Shaping a minibinder against a Burkholderia IS110 transposase

The site on this IS110 family transposase from Burkholderia poses a problem of mixed chemistry. Exposed methionine, tyrosine and leucine side chains lie among charged and polar groups, across both helices and strands. A binder has to cover the greasy parts without burying a charge that has no partner.

The target sequence is: MNNEAAARRDGNELTPERVFVGISVTREILEVDVSSLRVILGYRNETYGIESLTDAIAEWAPARIVLESSGGAESHAACALQAARLPVAVAHAHQACDFIAGAAGMPPEGKGARARLLSSLAREFDRYPMCARLAEPLSDPPLQYVQALVQRRRQLARTMMAEYQVLARSHASVRGGIEQTIAFLKGQLGVIDRYCARHVSAQRAELARAMARARRPGSCAPGTGAAEFMRTWRTK

The starting design, a helical minibinder of 77 residues, is: MSVKEFVDILLELRRMPEGTLIQVIDRLVDVYGIDVDDVLEYLQREIDKWGEHADDERYLYNVVKKAKEYSERRKRR

The predicted pose of the binder on its target:
Amino acid sequence: MNNEAAARRDGNELTPERVFVGISVTREILEVDVSSLRVILGYRNETYGIESLTDAIAEWAPARIVLESSGGAESHAACALQAARLPVAVAHAHQACDFIAGAAGMPPEGKGARARLLSSLAREFDRYPMCARLAEPLSDPPLQYVQALVQRRRQLARTMMAEYQVLARSHASVRGGIEQTIAFLKGQLGVIDRYCARHVSAQRAELARAMARARRPGSCAPGTGAAEFMRTWRTK
Amino acid sequence: MSVKEFVDILLELRRMPEGTLIQVIDRLVDVYGIDVDDVLEYLQREIDKWGEHADDERYLYNVVKKAKEYSERRKRR
Repeated sequence: MNNEAAARRDGNELTPERVFVGISVTREILEVDVSSLRVILGYRNETYGIESLTDAIAEWAPARIVLESSGGAESHAACALQAARLPVAVAHAHQACDFIAGAAGMPPEGKGARARLLSSLAREFDRYPMCARLAEPLSDPPLQYVQALVQRRRQLARTMMAEYQVLARSHASVRGGIEQTIAFLKGQLGVIDRYCARHVSAQRAELARAMARARRPGSCAPGTGAAEFMRTWRTK
Repeated sequence: MSVKEFVDILLELRRMPEGTLIQVIDRLVDVYGIDVDDVLEYLQREIDKWGEHADDERYLYNVVKKAKEYSERRKRR
């Protein structure tokens, strides 16, 4: 729908086309569709993959990113993107499918299919400016908190890497103590991940409340649920 | 310790300089009693599974192979 080629003068468009990003999520892999590239990119769903993903997306300067909600597996990536002040929203793939397809259908199958569906949803958010505000990053106090979580997670991951290096060089008599330190660091990473998941859940709850407030004529559809919201705005 | 758990550790350590990582792997296989051939087999299965998304596993496969060669040279001395 919004991907049809517009008739344009070759290379002389003064207003650049807006870029939209969709990210599908598994525990192991983040697949990325960038509307301007038509190529599916892949990143590991872990510390360094998410850093690479965040840097790459920042260079594209997208108008909107939609990240798949995937039972908490998305929470680190969501917080990293938000900490970088990128315009990320979190949605279920089946809700995006309902919005685009007009029925309670299954998300499309195939490599990158979910990512392409989510980038299409990102474009639809941009078509409806009232709804686009609902996916913007939080104000500064919550953003400072998210930035602190992301920075702390990086610090802990680096510390844990150094501890494995120490373990590799240790005499057997001290390995138990070093392993206890590594276990503590893994526990702290888990605490950060739970805070990230809580933040993502709160952001989604705020989106739902904002949709409910926007029931007046000329505003976003009623906020009784993400699927209902998606269906309503697809027809416009 | 399982081979999967060992590879998860190596994924966390992969940002080390390669030469350092080779020596660290040589020592960690002894620490955890890991069979290096089992690690290579596991990594090959992950490479087959993830295809173009398996760059880290390809890198680790090469480094573990070099660590095995390093270990064999060290033991012959």

All structures and outcomes here are computed, so statements about binding describe predicted interface quality and have not been tested by experiment.

In the starting model, binder helices 1 and 2 lie against the target's helical stretch from Met160 to Ala168. Binder helix 3 and the loop after it reach the target's strands around Ile29 and Gly42. Each design is made from the best one so far, the current lead, and compared with it.

The first design combines Val31Ile in helix 2 with Trp50Tyr in helix 3, and predicted affinity increases. Ile31 keeps the valine's contact with target Arg175 and, being one carbon larger, also reaches target Leu167. Tyr50 rests against target Glu28 and Ile29, as the tryptophan does. The added hydrophobic contact is a plausible cause, but either mutation could be responsible. Both are carried forward.

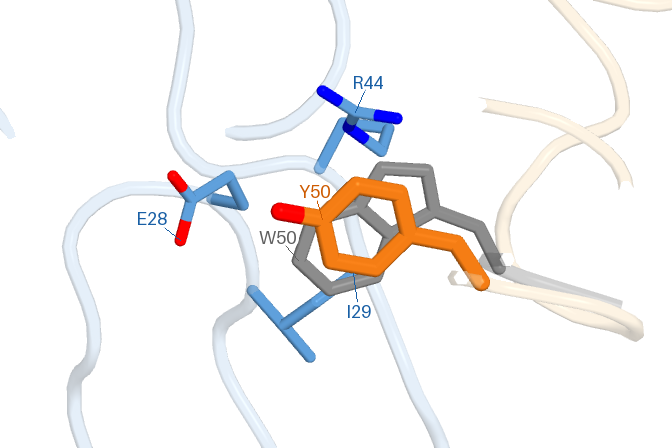
Trp50Tyr is shown with the old side chain in gray, the new one in orange, and target Glu28, Ile29 and Arg44 in blue. Here and below, any dashes link polar atoms that lie close in one sampled model; the text counts only contacts that most of the models share.

With Arg14Tyr in helix 1 and Tyr50Asp, the modelled interaction gets much weaker. In the current lead, binder Arg14 lies against target Tyr48. The variant cannot be placed reliably, so its contacts are unknown. Aspartate at position 50 would remove a ring from target Ile29 and bring a negative charge near target Glu28, which may contribute.

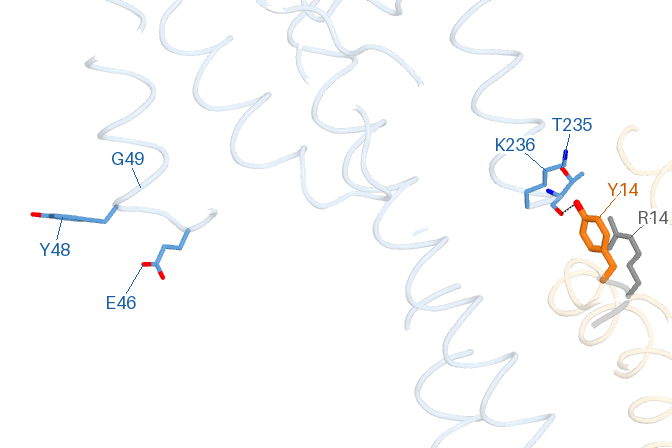
Arg14Tyr is shown with target Glu46, Tyr48 and Gly49.

Arg14Phe together with Arg15Trp, in the adjoining loop, ranks far worse. The two arginines supply the contact with target Tyr48 and a salt bridge to target Glu51, respectively. Aromatic rings cannot replace that charge pairing, although without a trustworthy model of the complex the cause stays uncertain.

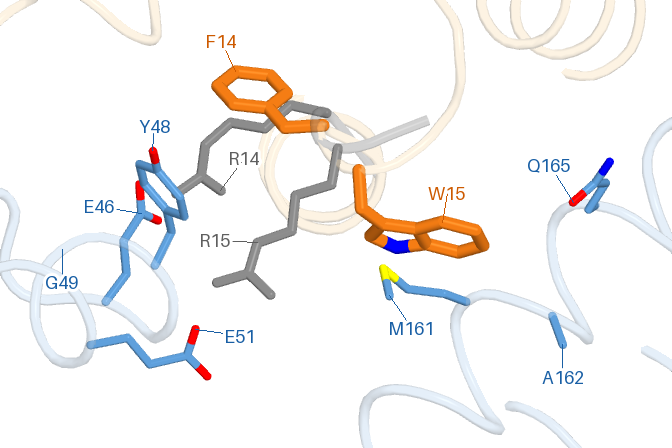
Arg14Phe and Arg15Trp are overlaid on the current lead's pose, with target Tyr48, Glu51 and Met161.

Ile31Val and His53Asp, the latter in the loop after helix 3, decrease predicted affinity. No dependable binding arrangement emerges. Returning to valine presumably gives up the reach to target Leu167, while aspartate puts a charge where the histidine ring covers target Ile29 and Gly42.

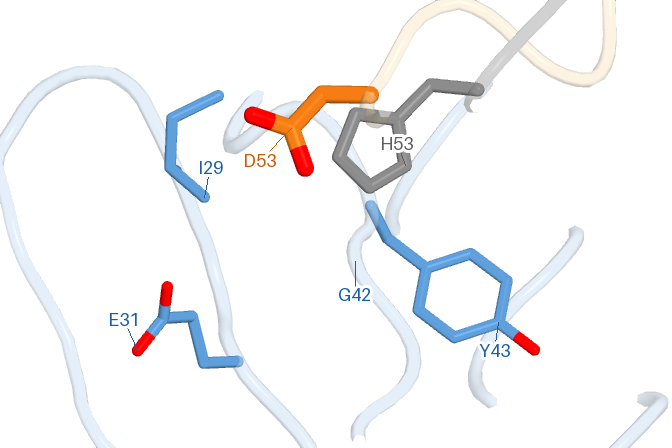
His53Asp is shown with target Ile29, Glu31, Gly42 and Tyr43.

Pairing Arg15Pro with Val29Leu in helix 2 leaves predicted affinity about the same. Pro15 trades the salt bridge to target Glu51 for contact with target Tyr48, and binder position 29 has no lasting contact with the target either way. Elsewhere, binder Glu5 gains a salt bridge to target Lys186, while binder Arg27 loses its hydrogen bond to the backbone of target Ala168. Gains and losses may cancel, and the current lead stays.

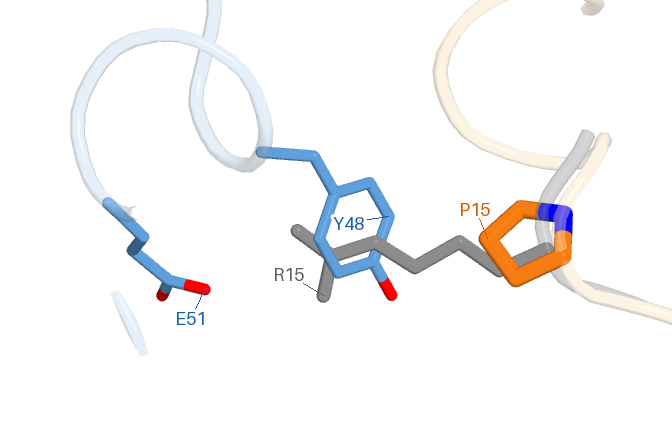
Arg15Pro is shown with target Tyr48 and Glu51.

Glu12Trp, alone in helix 1, ranks about level with the current lead. The tryptophan keeps the glutamate's contact with target Met160 and extends to target Ala157. Covering more surface does not automatically help, and the mutation is not kept.

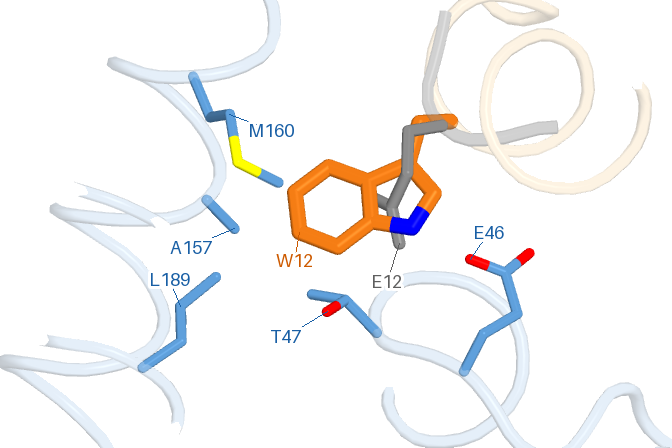
Glu12Trp is shown with target Ala157, Met160 and Leu189.

When Arg27Gln in helix 2 accompanies His53Asp, the modelled interface deteriorates sharply. Binder Arg27 lies over target Ala168 and hydrogen bonds to its backbone, despite the like charge of target Arg175 nearby. The shorter glutamine may not cover that spot, but the variant has no reliable placement, and it also lacks the histidine ring.

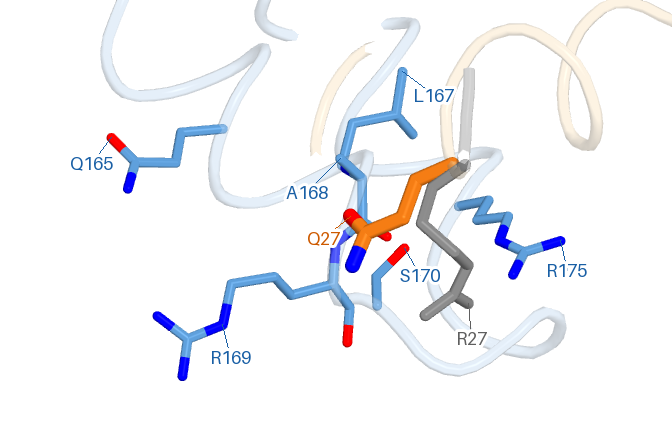
Arg27Gln is overlaid on the current lead's pose, with target Ala168 and Arg175.

The design carrying Met16Leu in the first loop and Leu28Tyr in helix 2 is predicted to bind far more weakly. In the current lead, Met16 meets target Gln165 and Leu28 nestles against target Leu167 and Ala168. The new contacts cannot be established. Tyrosine may be too bulky for that space, or branched leucine may fit less well than flexible methionine.

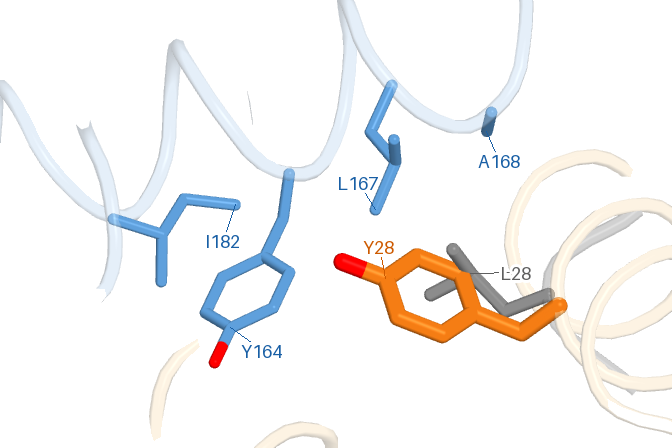
Leu28Tyr is overlaid on the current lead's pose, with target Tyr164, Leu167 and Ala168.

Arg27Lys with Leu28Lys brings a large decrease in predicted affinity. The model finds no convincing way to seat this binder. Lysine preserves the charge at position 27, though not arginine's flat hydrogen-bonding group. At position 28 it would press a charge against nonpolar target Leu167 and Ala168, which is usually costly because the charge must shed its water.

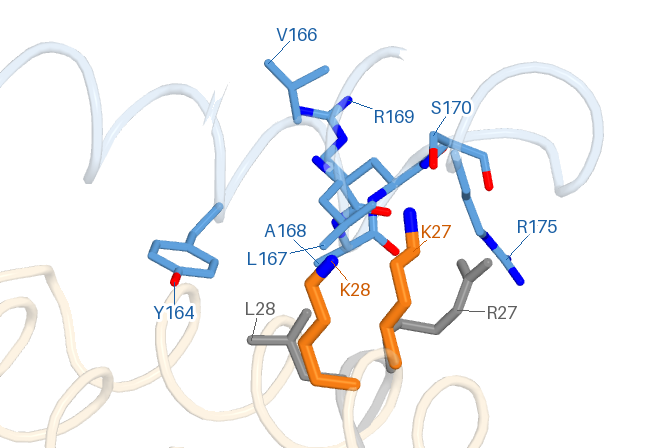
Arg27Lys and Leu28Lys are overlaid on the current lead's pose, with target Tyr164, Leu167, Ala168 and Arg175.

Leu13Lys in helix 1 and Asp56Ile in helix 4 make the modelled interaction much weaker. Binder Leu13 sits against target Met161 and Tyr164, whereas Asp56 has no consistent partner. Charging that hydrophobic contact is the likelier cause, though the variant's position is unresolved and the two effects cannot be separated.

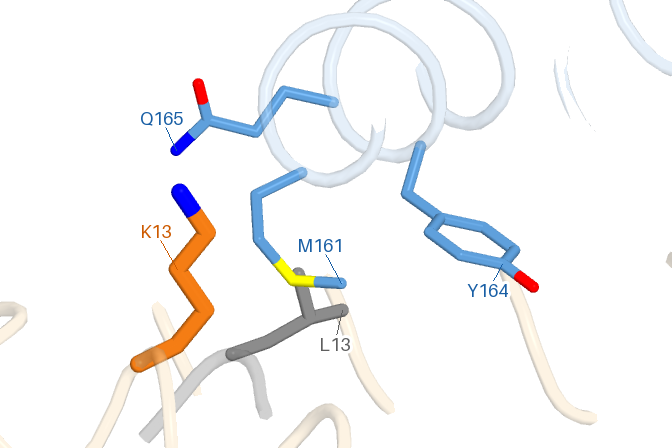
Leu13Lys is shown with target Met161, Tyr164 and Gln165.

Combining Arg15Tyr and Arg27Gln gives a design that ranks far worse. It removes the arginines that engage target Glu51 and Ala168, and no credible complex shows what replaces them. Every design that changes Arg27 fares poorly, which suggests that it matters, but each carries a second mutation.

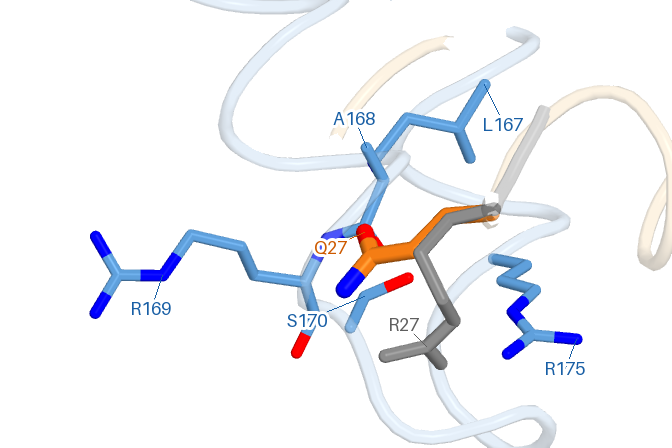
Arg27Gln is overlaid on the current lead's pose, with target Leu167, Ala168, Ser170 and Arg175.

With Ile9Thr in helix 1 and Asp56Asn, the modelled interface improves. Thr9 retains the isoleucine's contact with target Tyr164, and Asn56 now grazes target Tyr48. Helix 2 contacts also shift: binder Thr20 meets target Gln165, binder Leu28 exchanges target Ala168 for Tyr164, and binder Tyr32 leaves target Leu167. Removing a negative charge may help, since Asp56 lies near target Glu46 in the starting model, but the contacts offer no single explanation. This design becomes the current lead.

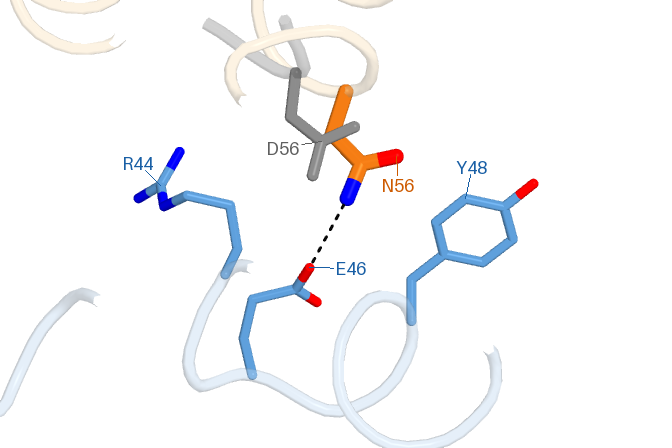
Asp56Asn is shown with target Arg44, Glu46 and Tyr48.

Arg14Ala plus Glu46Leu, in binder helix 3, is predicted to bind more weakly. Alanine loses the arginine's contact with target Tyr48. Binder position 46 swaps a glancing contact with target Arg44 for one with target Glu28, and binder Tyr50 also parts from Arg44. These losses appear to outweigh a new hydrogen bond between binder His53 and target Glu31.

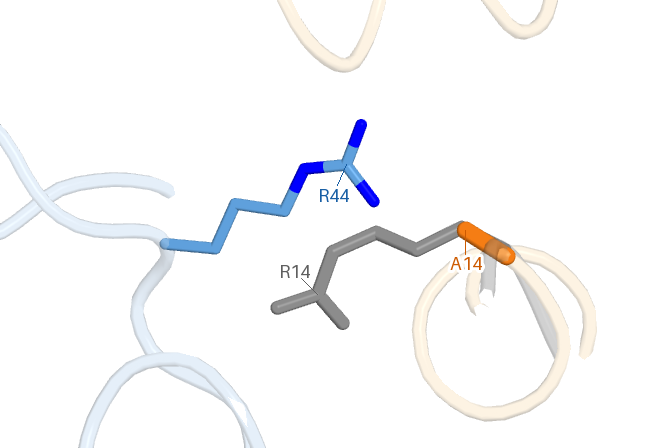
Arg14Ala is shown with target Arg44, with the earlier binder overlaid on the new pose.

For Glu12Asp with Glu57Gln in helix 4, predicted affinity decreases. The shorter Asp12 only skims target Tyr48, Met160 and Met161, where glutamate rests steadily on Met160. Neutral Gln57 reduces a salt bridge with target Arg44 to a faint contact. Both mutations look conservative, yet one gives up reach and the other charge, and neither is kept.

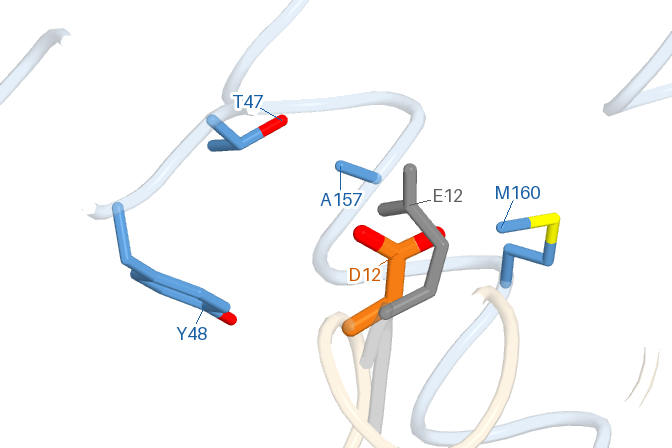
Glu12Asp is shown with target Thr47, Tyr48, Ala157 and Met160.

Glu52Phe, alone in the loop after helix 3, makes the modelled interaction much stronger. The glutamate has no stable contact in the current lead, whereas the phenylalanine lies across target Ile40, Leu41, Gly42 and Lys111. Its neighbour, binder His53, gains contact with target Tyr43 and a hydrogen bond to target Glu31. Here the credit belongs to one mutation, probably because the ring buries nonpolar surface and settles the loop against the strands. It is carried forward.

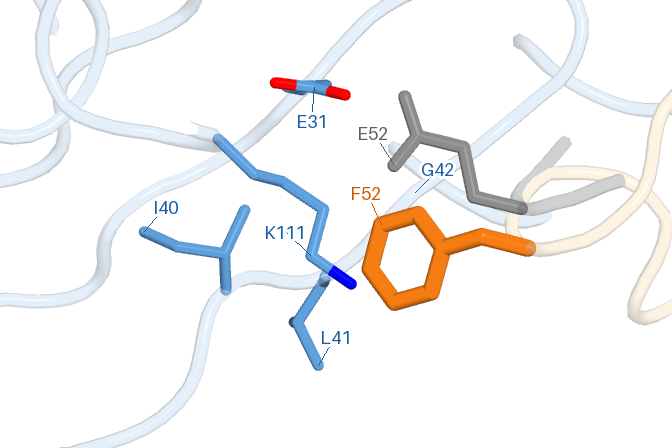
Glu52Phe is shown with target Ile40, Leu41, Gly42 and Lys111, with the earlier binder overlaid on the new pose.

Leu11Ala in helix 1 with Thr20Gln in helix 2 ranks far worse. Ala11 gives up the leucine's contact with target Tyr48 and only brushes target Glu46. Gln20 hydrogen bonds to target Gln165, which the threonine simply rests against. Binder Glu12 moves from target Tyr48 to Thr47, and binder Thr9 loses a hydrogen bond to target Lys186. The new hydrogen bonds seem not to repay the disturbance around Tyr48, and the current lead stands.

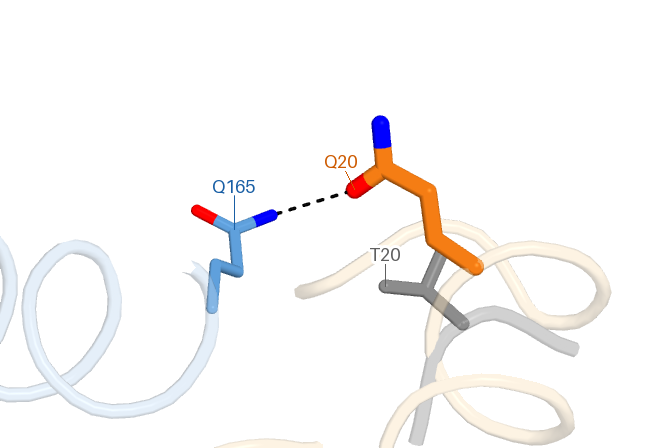
Thr20Gln is shown with target Gln165.

The best design overall carries Ile9Thr, Val31Ile, Trp50Tyr, Glu52Phe and Asp56Asn, and it is predicted to bind far more tightly than the start.

Its sequence is: MSVKEFVDTLLELRRMPEGTLIQVIDRLVDIYGIDVDDVLEYLQREIDKYGFHADNERYLYNVVKKAKEYSERRKRR

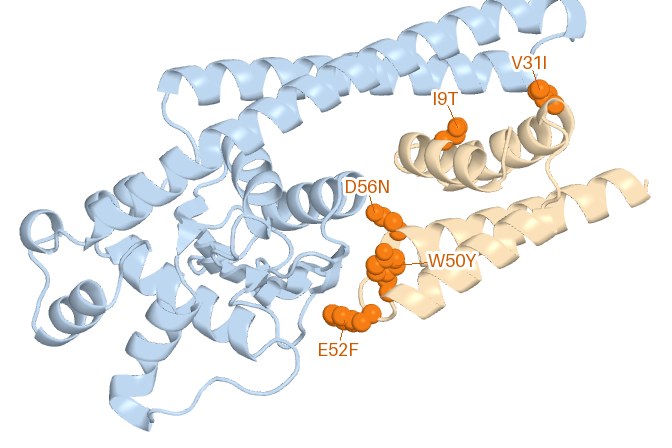
The final complex is shown with the target in pale blue, the binder in pale orange, and the side chains that differ from the start as orange spheres.

The predictions favor a binder that covers three neighbouring parts of this target. Along the helix bearing target Met161, Tyr164 and Leu167, they favor medium-sized hydrophobic side chains, as in binder Leu13, Met16, Leu28 and Ile31, with Arg27 lying over target Ala168. On the strands they favor rings: binder Tyr50, His53 and especially Phe52, the only gain traced to a single mutation. Around target Tyr48, the preferred design combines cover from binder Leu11 with hydrogen bonds from Glu12, Arg14 and neutral Asn56, while binder Glu46 and Glu57 pair with target Arg44 nearby.

The predictions argue against lysine at binder positions 13 and 28, aspartate in place of the rings at 50 and 53, and trimming the side chains that reach target Tyr48 or Arg44, although these warnings all rest on paired mutations. Extra bulk at position 12 brings no expected benefit. A large hydrophobic side chain appears most useful where it meets uncovered nonpolar surface, as it does at position 52.